# Fitting a minibinder to the helical face of a DUF2753 protein

An exposed tryptophan offers a binder a broad, greasy ring to cover. On this DUF2753 family protein from *Bowmanella denitrificans*, that ring shares a mostly helical surface with small alanines, polar glutamines and charged side chains. The chemical problem is to bury the nonpolar parts without stranding the polar groups, which need either water or a partner.

The target sequence, possibly one domain of the protein: MERWQSHIMAGNDCLADRQLWAAIAHYQRAIAEAEQLLDEECDAKAAVTALVVSYHNLADLYSREAEPKLAEGQLRKVHEFVLSAMRHNGNNQAMAQALNWAFTKTYQALVEHYRQYGDGQDCLVPFPTSSQSLH

The starting design, an 85-residue minibinder: MKKFKKLDDEEIEELVKDIEDDDAEFDLEGKKKGGNLELILNIYTGKRDYELFSENDEEYDSFIELANKLSKKNQKKIMKLFAEI

In silico complex, binder last:
């Protein structure tokens, strides 16, 4: 947890100081630390929160850099991770609770992203998708 | 052609020149393990090819210095590769 928090704080500081590549590097390492926390399985809420925050901070960086497609990619990666993990952790009550929280957070972030940057054609697919449920 | 993981200032300036003189191509491989991010950046220029490898903060600093000196066009190429990791 301490290494993860250090990278998030350093990434935020670098982004505020307009050091783009240093910020990207810190957020990517924060993702790696969050994945390690998930593998240790010591604190489900902390590990899942760390992963969501890391991806969302990286997505925010890409949005600030006028790269909404790259931002969407990060938001979708973590949302799809949460969906997959929910299918595999139904019998782990602590993990399931953390993933329910993360589903809400990652879904809300995608909705907000499409409202802010979405092309109606890209967001409104004729076939069933999570974005179509936002009508 | 192989490069050391840490480049000095002169080596970085020469690499920037080689990248910017031609329409360089990039390939990025990333592996997240044990809380670390291990990167291999391959750079294909008109003169020679480069391989940069990062295992720690000092090697990562060399990459950051290089990336900051590139044109916006080439930075966007690398940014898209990072987004794929």
């Amino acid at each position: 947890m301490e290494r993860w928090q250090s990278h998030i704080m350093a990434g935020n500081d670098c982004l505020a100081d307009r050091q783009l590549w240093a910020a990207i590097a810190h957020y990517q390492r924060a993702i790696a630390e969050a994945e390690q926390l998930l593998d240790e399985e010591c604190d489900a809420k902390a590990a899942v929160t760390a992963l969501v925050v890391s991806y969302h901070n990286l997505a925010d960086l890409y949005s600030r850099e006028a790269e909404p497609k790259l931002a969407e990619g990060q938001l979708r990666k973590v949302h799809e991770f949460v969906l997959s993990a929910m299918r595999h952790n139904g019998n782990n009550q602590a993990m399931a609770q953390a993933l329910n929280w993360a589903f809400t957070k990652t879904y809300q972030a995608l909705v907000e992203h499409y409202r802010q940057y979405g092309d109606g054609q890209d967001c409104l697919v004729p076939f069933p998708t999570s974005s179509q449920s936002l009508h | 052609m192989k490069k050391f993981k840490k480049l000095d200032d002169e080596e970085i300036e020469e690499l920037v020149k080689d990248i910017e003189d031609d329409d360089a191509e990039f390939d990025l491989e990333g592996k997240k393990k044990g809380g670390n991010l291990e990167l291999i950046l391959n750079i294909y220029t008109g003169k020679r090819d480069y391989e940069l490898f990062s295992e720690n903060d000092e090697e990562y600093d060399s990459f950051i210095e290089l990336a900051n000196k590139l044109s916006k066009k080439n930075q966007k190429k690398i940014m898209k590769l990072f987004a794929e990791i």

All structures and outcomes here are computed, so every change in binding is a prediction rather than a measurement.

At the start, the binder's helices 2 and 3 surround target W21. Binder D57 forms a salt bridge with target R29, and the backbone of the binder's last three residues hydrogen-bonds to target K77. Each mutant is built on and compared with the template, meaning the best design so far. All edits are in the binder.

## The tryptophan and the binder's tail

The first mutant, F63Y with I64S in helix 2, ranks worse than the starting design. F63 and I64 both lie against target W21, with I64 also covering target A22, whereas tyrosine and serine only graze this patch. Binder Q75 and M79 lose their hold on the ring too. Thinner nonpolar cover is a likely cause, though the two edits cannot be separated.

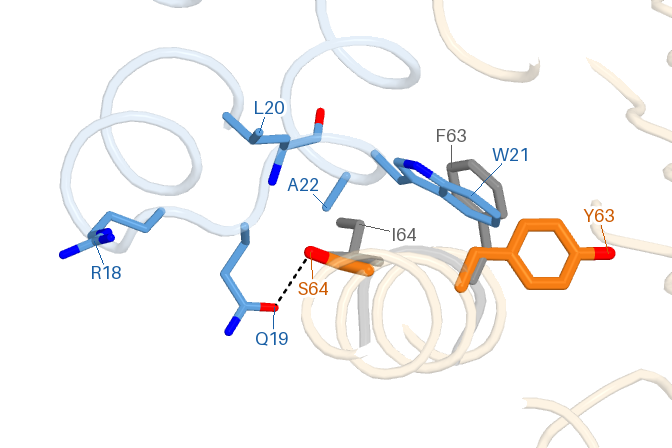
I64S and F63Y near target Q19, W21 and A22, with the old binder laid onto the new pose; old side chains are gray, new ones orange and target residues blue. Throughout, dashed lines are the polar contacts of just the one model drawn; the text follows the consensus of the predictions, so the two can differ.

L37A in strand 3 and I85A at the C-terminus together rank far lower. L37 rests on target Q28, but alanine makes no steady contact. At the tail, both residues 84 and 85 lose their backbone hydrogen bonds to target K77. Alanine has the same backbone groups as isoleucine, so the larger side chain may help position them.

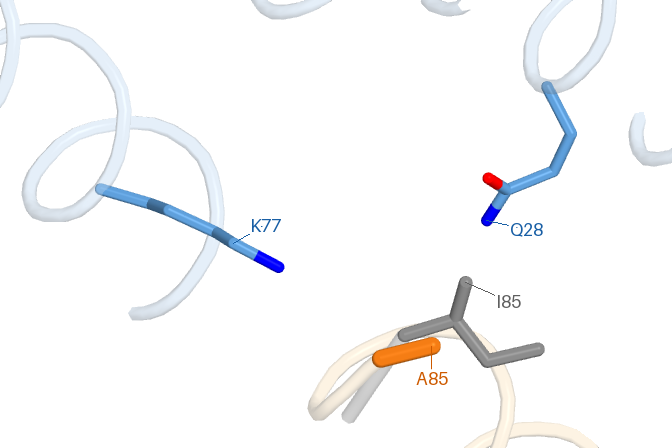
I85A with target Q28 and K77.

With E84Y and I85K, the design is far inferior by the score. The tyrosine finds target L70, but neither position keeps its backbone bond to target K77, and binder F82 lets go of target I24 and its hydrogen bond to Q28. Placing one lysine near another may help unseat the tail.

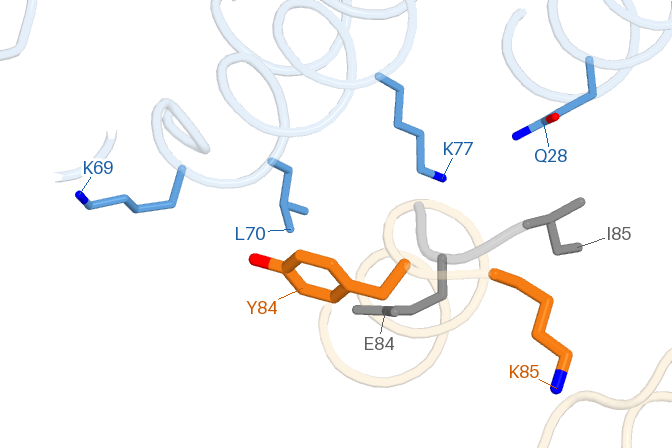
E84Y and I85K with target Q28, L70 and K77.

E65S and N68A, both in helix 2, give a mutant that ranks far worse. Position 65 has no steady contact before or after, and position 68 merely trades a brush with target W21 for one with Q19. The damage seems indirect, since binder I64 and Q75 both come away from W21.

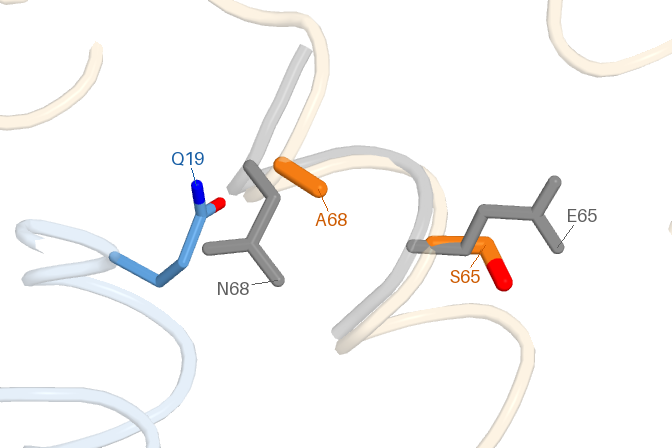
N68A and E65S near target Q19, with the old binder laid onto the new pose.

Pairing G35M in a loop with Q75M in helix 3 ranks far lower. In the template, G35 skims the target from R29 to Q36, while Q75 both leans on target W21 and hydrogen-bonds to it. The mutant cannot be placed on the target with confidence, so its contacts are unknown. Methionine lacks both glycine's backbone freedom and glutamine's amide, and either loss could matter.

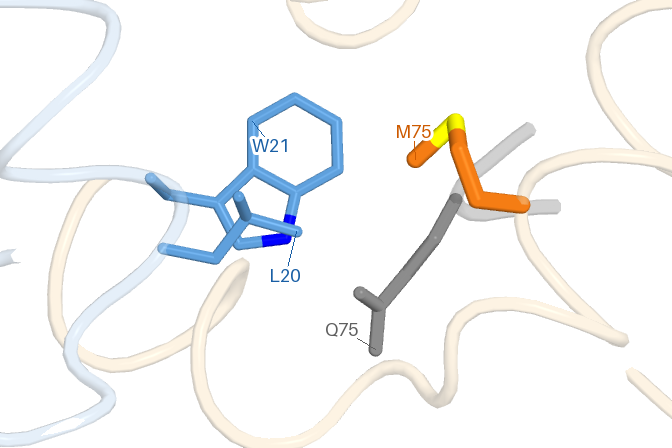
Q75M with target L20 and W21.

## Helix 2 and the neighbouring strand

The combination of L37M and D57Q ranks worse. Methionine does not keep leucine's contact with target Q28. In helix 2, neutral glutamine stays loosely near target R29 but cannot reproduce aspartate's salt bridge. Both losses plausibly contribute.

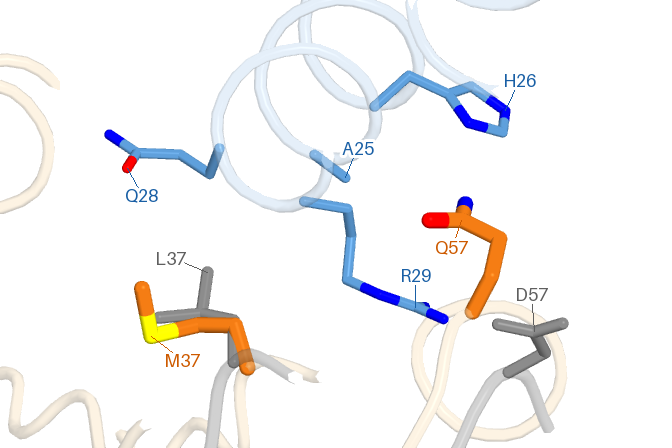
D57Q and L37M with target A25, Q28 and R29.

G34N in a loop and A67I in helix 2 yield a mutant that ranks better. Position 34 only brushes target Q36 as either residue. Position 67 meets target W21 in both designs, but isoleucine offers more hydrocarbon to lay against the ring, a plausible though unisolated source of the gain. Binder F63 loses its W21 contact, while binder L37 reaches target R29 and binder M79 reaches target E67. Both edits enter the template.

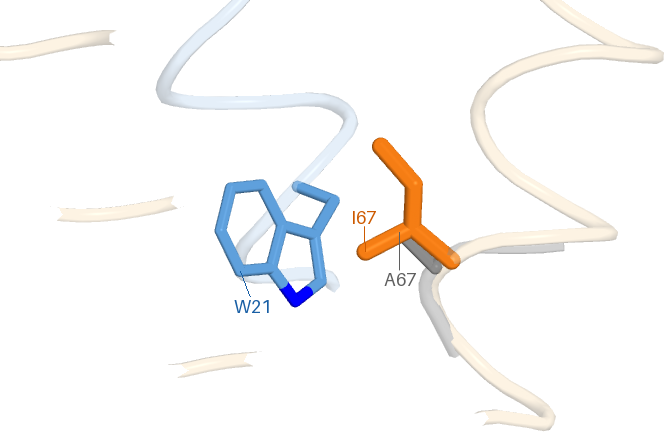
A67I with target W21.

Against this new template, I64T with I85L is inferior by the score. Threonine keeps target W21 but gives up A22. Leucine at the tail settles on target Q28 without the backbone bond to K77. Target R29 gains hydrogen bonds to the binder's backbone, yet loses its salt bridge with binder D57 and its contact with binder Y60.

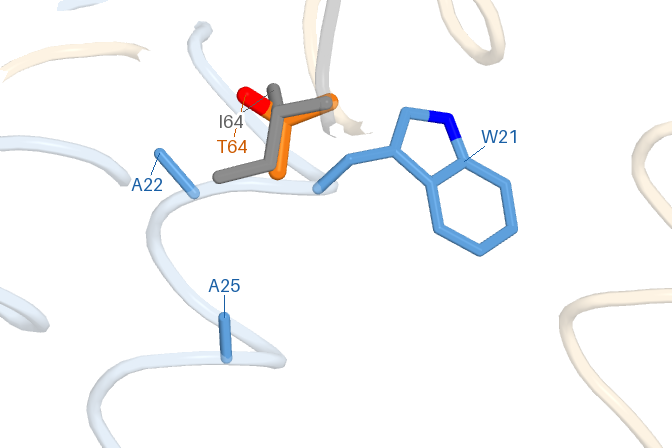
I64T with target W21, A22 and A25.

A mutant carrying L15I and I64T ranks lower. Position 15, in helix 1, has no steady target contact either way. Threonine again holds target W21 without A22, and a new hydrogen bond from binder S54 to target R29 does not compensate. Reaching both residues seems to take isoleucine's longer nonpolar branch.

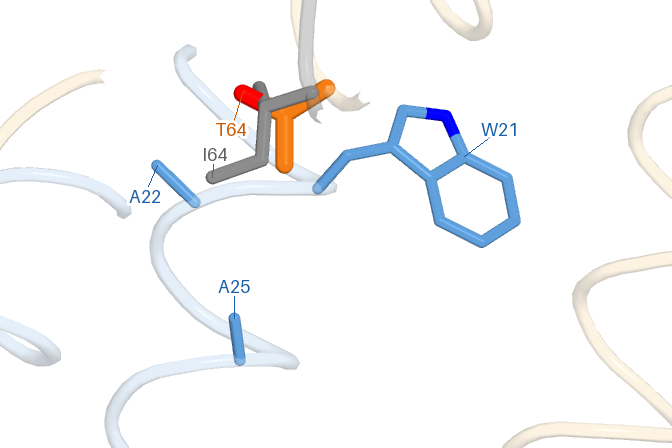
I64T with target W21, A22 and A25.

## Polar partners for W21 and R29

Q75W and K80I, both in helix 3, rank far worse. Isoleucine touches target L70 just as lysine does. The new tryptophan spreads over target L20 and W21, but the hydrogen bond to W21 is gone. An indole NH needs an acceptor, which glutamine's side chain can supply and tryptophan's cannot, so extra contact may be a poor trade here.

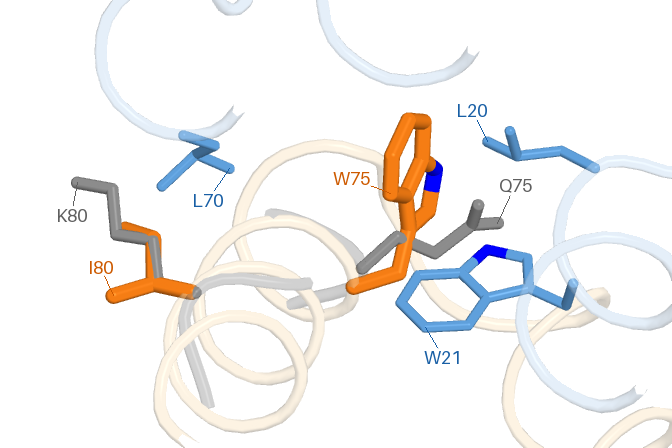
Q75W and K80I with target L20, W21 and L70.

When N56D accompanies I64T, the mutant ranks lower. The loop residue at 56 goes from no steady contact to a glancing one with target R29. Threonine once more misses target A22, and binder Y60 leaves R29 while gaining a hydrogen bond to the backbone of target W21. I64T has now fallen short with three different partners, making it the natural suspect.

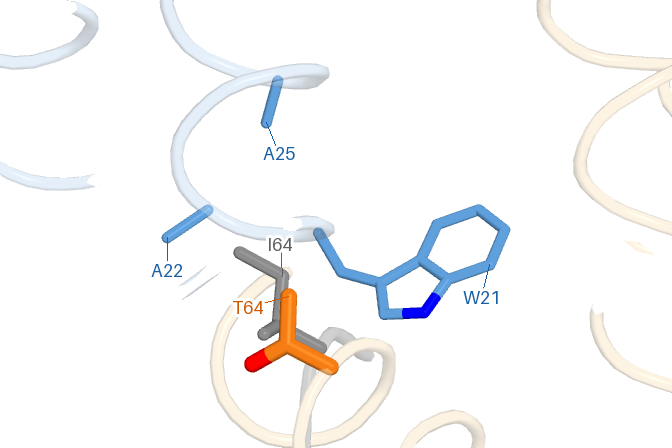
I64T with target W21, A22 and A25.

G35K plus D57P is far inferior by the score. Neither new residue touches the target steadily, so the salt bridge to target R29 disappears. Binder K32 also loses its salt bridge with target E35, and binder L37 leaves target Q28. Replacing a loop glycine and putting proline in a helix could each distort the backbone supporting this edge.

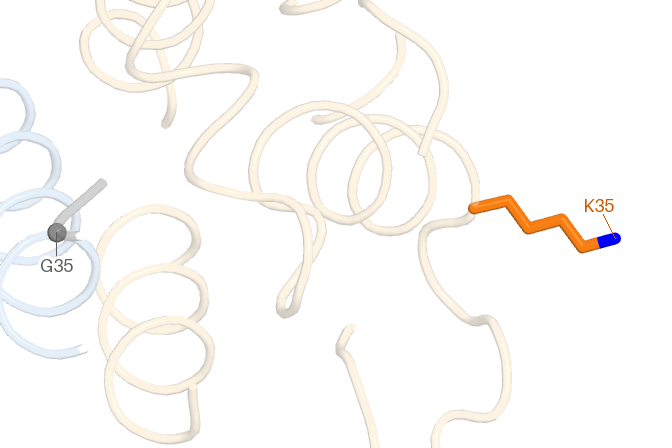
G35K, with the old binder laid onto the new pose and no target residue close enough to be drawn.

The mutant with D57S and I85L ranks worse. Serine is short and uncharged, and only grazes target R29 where aspartate forms a salt bridge. Leucine again takes up target Q28 without the backbone bond to K77. Two polar links are thus lost, and their costs cannot be told apart.

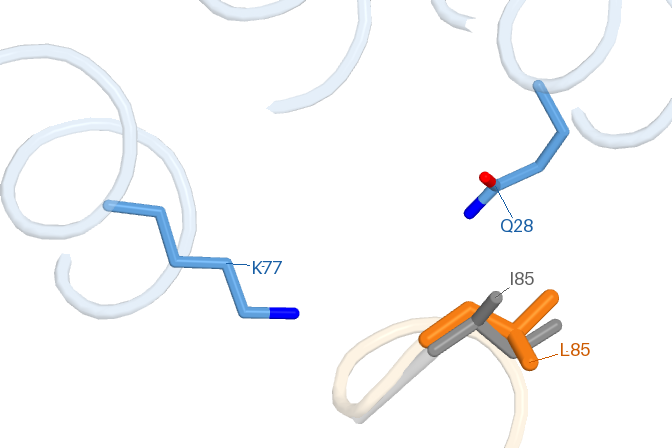
I85L with target Q28 and K77.

## The face of helix 3

N68W in helix 2, joined by Q75L in helix 3, ranks far lower. The tryptophan turns a light touch on target W21 into firm contact with Q19 and W21. Leucine stays against the ring but forfeits glutamine's hydrogen bond. Binder S71 supplies a substitute bond, so the explanation is probably more than an unsatisfied indole. Binder K32 also loses its salt bridge to target E35.

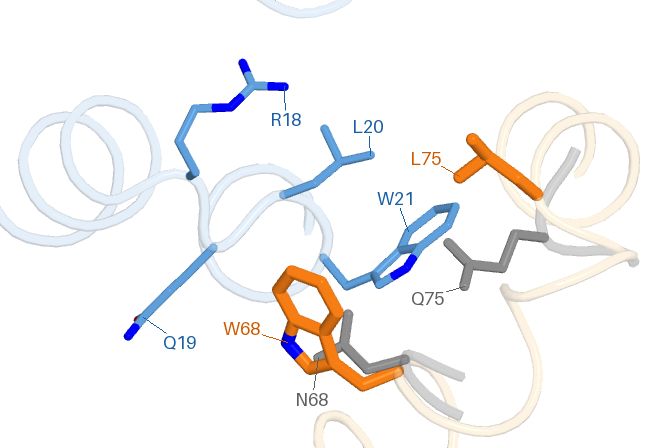
N68W and Q75L with target Q19, L20 and W21.

Combining N36W in strand 3 with F82M in helix 3 ranks far worse. Tryptophan loses even asparagine's faint contact with target A32. F82 spans target W21, I24 and Q28, with a backbone hydrogen bond to Q28, while methionine retains only the packing against Q28. The pose shifts and binder K32 and L37 lose contacts, suggesting that the phenyl ring helps seat the binder.

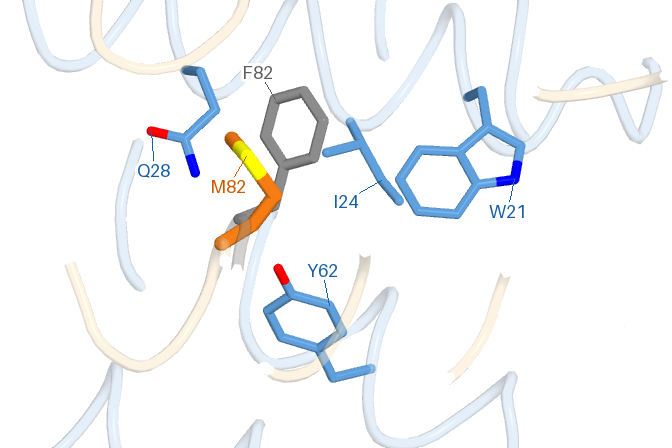
F82M with target W21, I24, Q28 and Y62.

M79R with E84S, both in helix 3, is far inferior by the score. Arginine keeps methionine's contacts with target W21, Y62, E67 and L70 and adds a salt bridge to E67. However, binder K76 loses its own bridge to that glutamate, and binder Y60 leaves target R29. Position 84 only skims target K77 before and after. The contacts do not fully explain so large a drop.

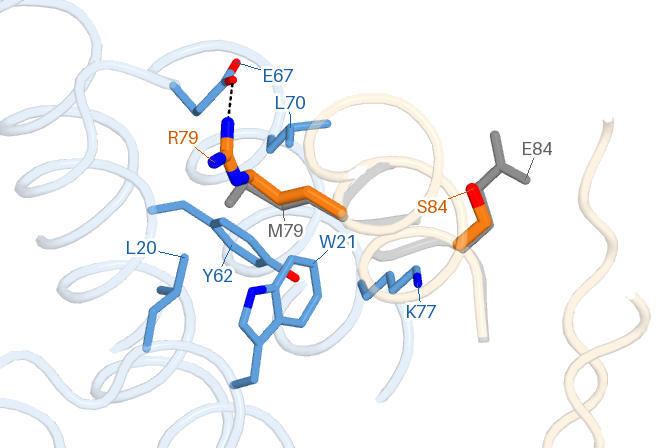
M79R and E84S with target W21, Y62, E67, L70 and K77.

Paired with I85L instead, M79R ranks lower. Arginine again takes over target E67 from binder K76, this time losing target W21, and leucine again lacks the backbone bond to target K77. Both arginine mutants merely swap one salt bridge for another while bringing charge into a largely nonpolar patch, which may suit methionine better.

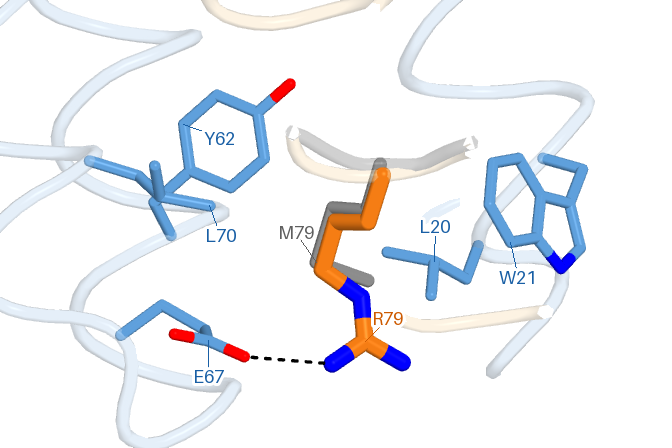
M79R with target W21, Y62, E67 and L70.

## The loops and the rim

N56D in the loop before helix 2, together with E59G in that helix, ranks higher. The aspartate only brushes target R29, and position 59 has no steady contact as either residue. Elsewhere, binder K32 gains a salt bridge to target D39, while binder K76 loses its bridge to target E67. Moving a negative charge toward R29 may help, but the contacts do not settle the matter, and N56D has already appeared in a lower-ranking mutant with I64T. Both edits are carried into the template.

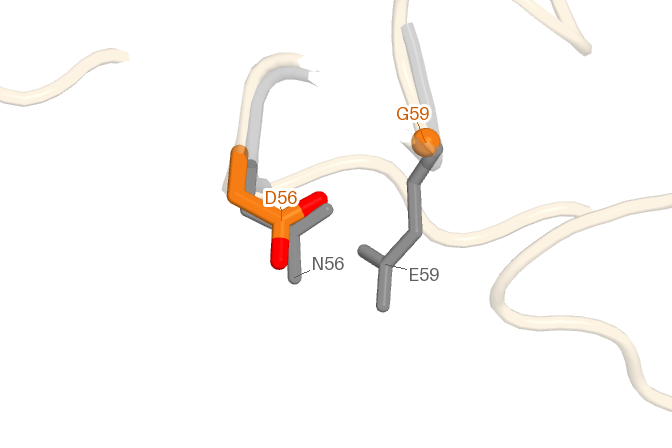
N56D and E59G, with no target residue close enough to be drawn.

N34G, which restores the original loop glycine, and L37I in strand 3 rank worse as a pair. Position 34 still grazes target Q36 but no longer R3. Isoleucine keeps target Q28 and trades R29 for A32. Although binder N36 gains a hydrogen bond to R29, binder K32 loses its bridge to target D39 and binder G35 its backbone bond to target Q36. Either edit could be reshaping this rim.

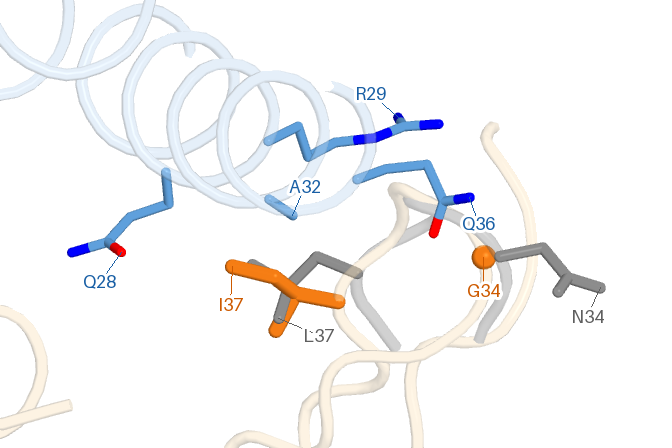
L37I and N34G with target Q28, R29, A32 and Q36.

## What this surface wants

The best design overall carries G34N, N56D, E59G and A67I. It ranks far better than the start, and its interface is predicted with confidence.

Its sequence: MKKFKKLDDEEIEELVKDIEDDDAEFDLEGKKKNGNLELILNIYTGKRDYELFSEDDEGYDSFIELINKLSKKNQKKIMKLFAEI

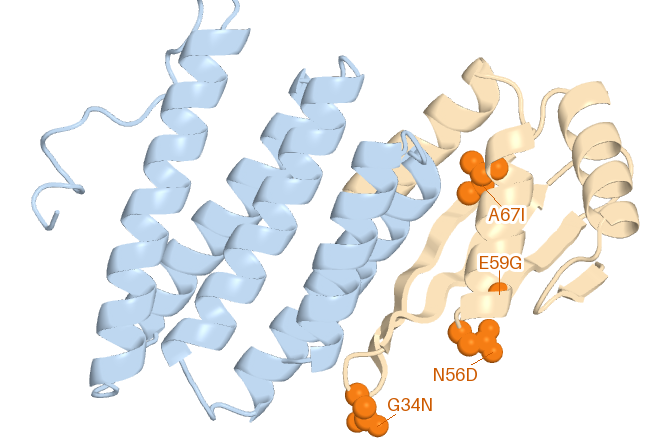
The whole final complex, with the target pale blue, the binder pale orange and side chains that differ from the start as orange spheres.

Because every mutant has two edits, preferences at single positions remain inferences. The predictions favor a nonpolar collar around target W21, made of binder I64, I67, I78, M79 and F82, with Q75 providing a hydrogen bond. Position 64 appears to need enough hydrocarbon to reach target A22, and 82 an aromatic ring that also covers target I24. Binder M79 and A83 extend the patch to target Y62 and L70.

Around this core, the predictions favor aspartate at binder position 57 for target R29, with binder Y60 alongside, and lysine at binder position 32 for target E35 and D39. They also favor leucine at 37 against target Q28, glycine in the loop at 35, and isoleucine at 85, where the binder's backbone meets target K77.

The changes to avoid, by the same predictions, are small polar residues at 64, nonpolar replacements for Q75, arginine at 79, loss of the charge at 57, and tail edits that release target K77. A new contact is worth judging by what it displaces.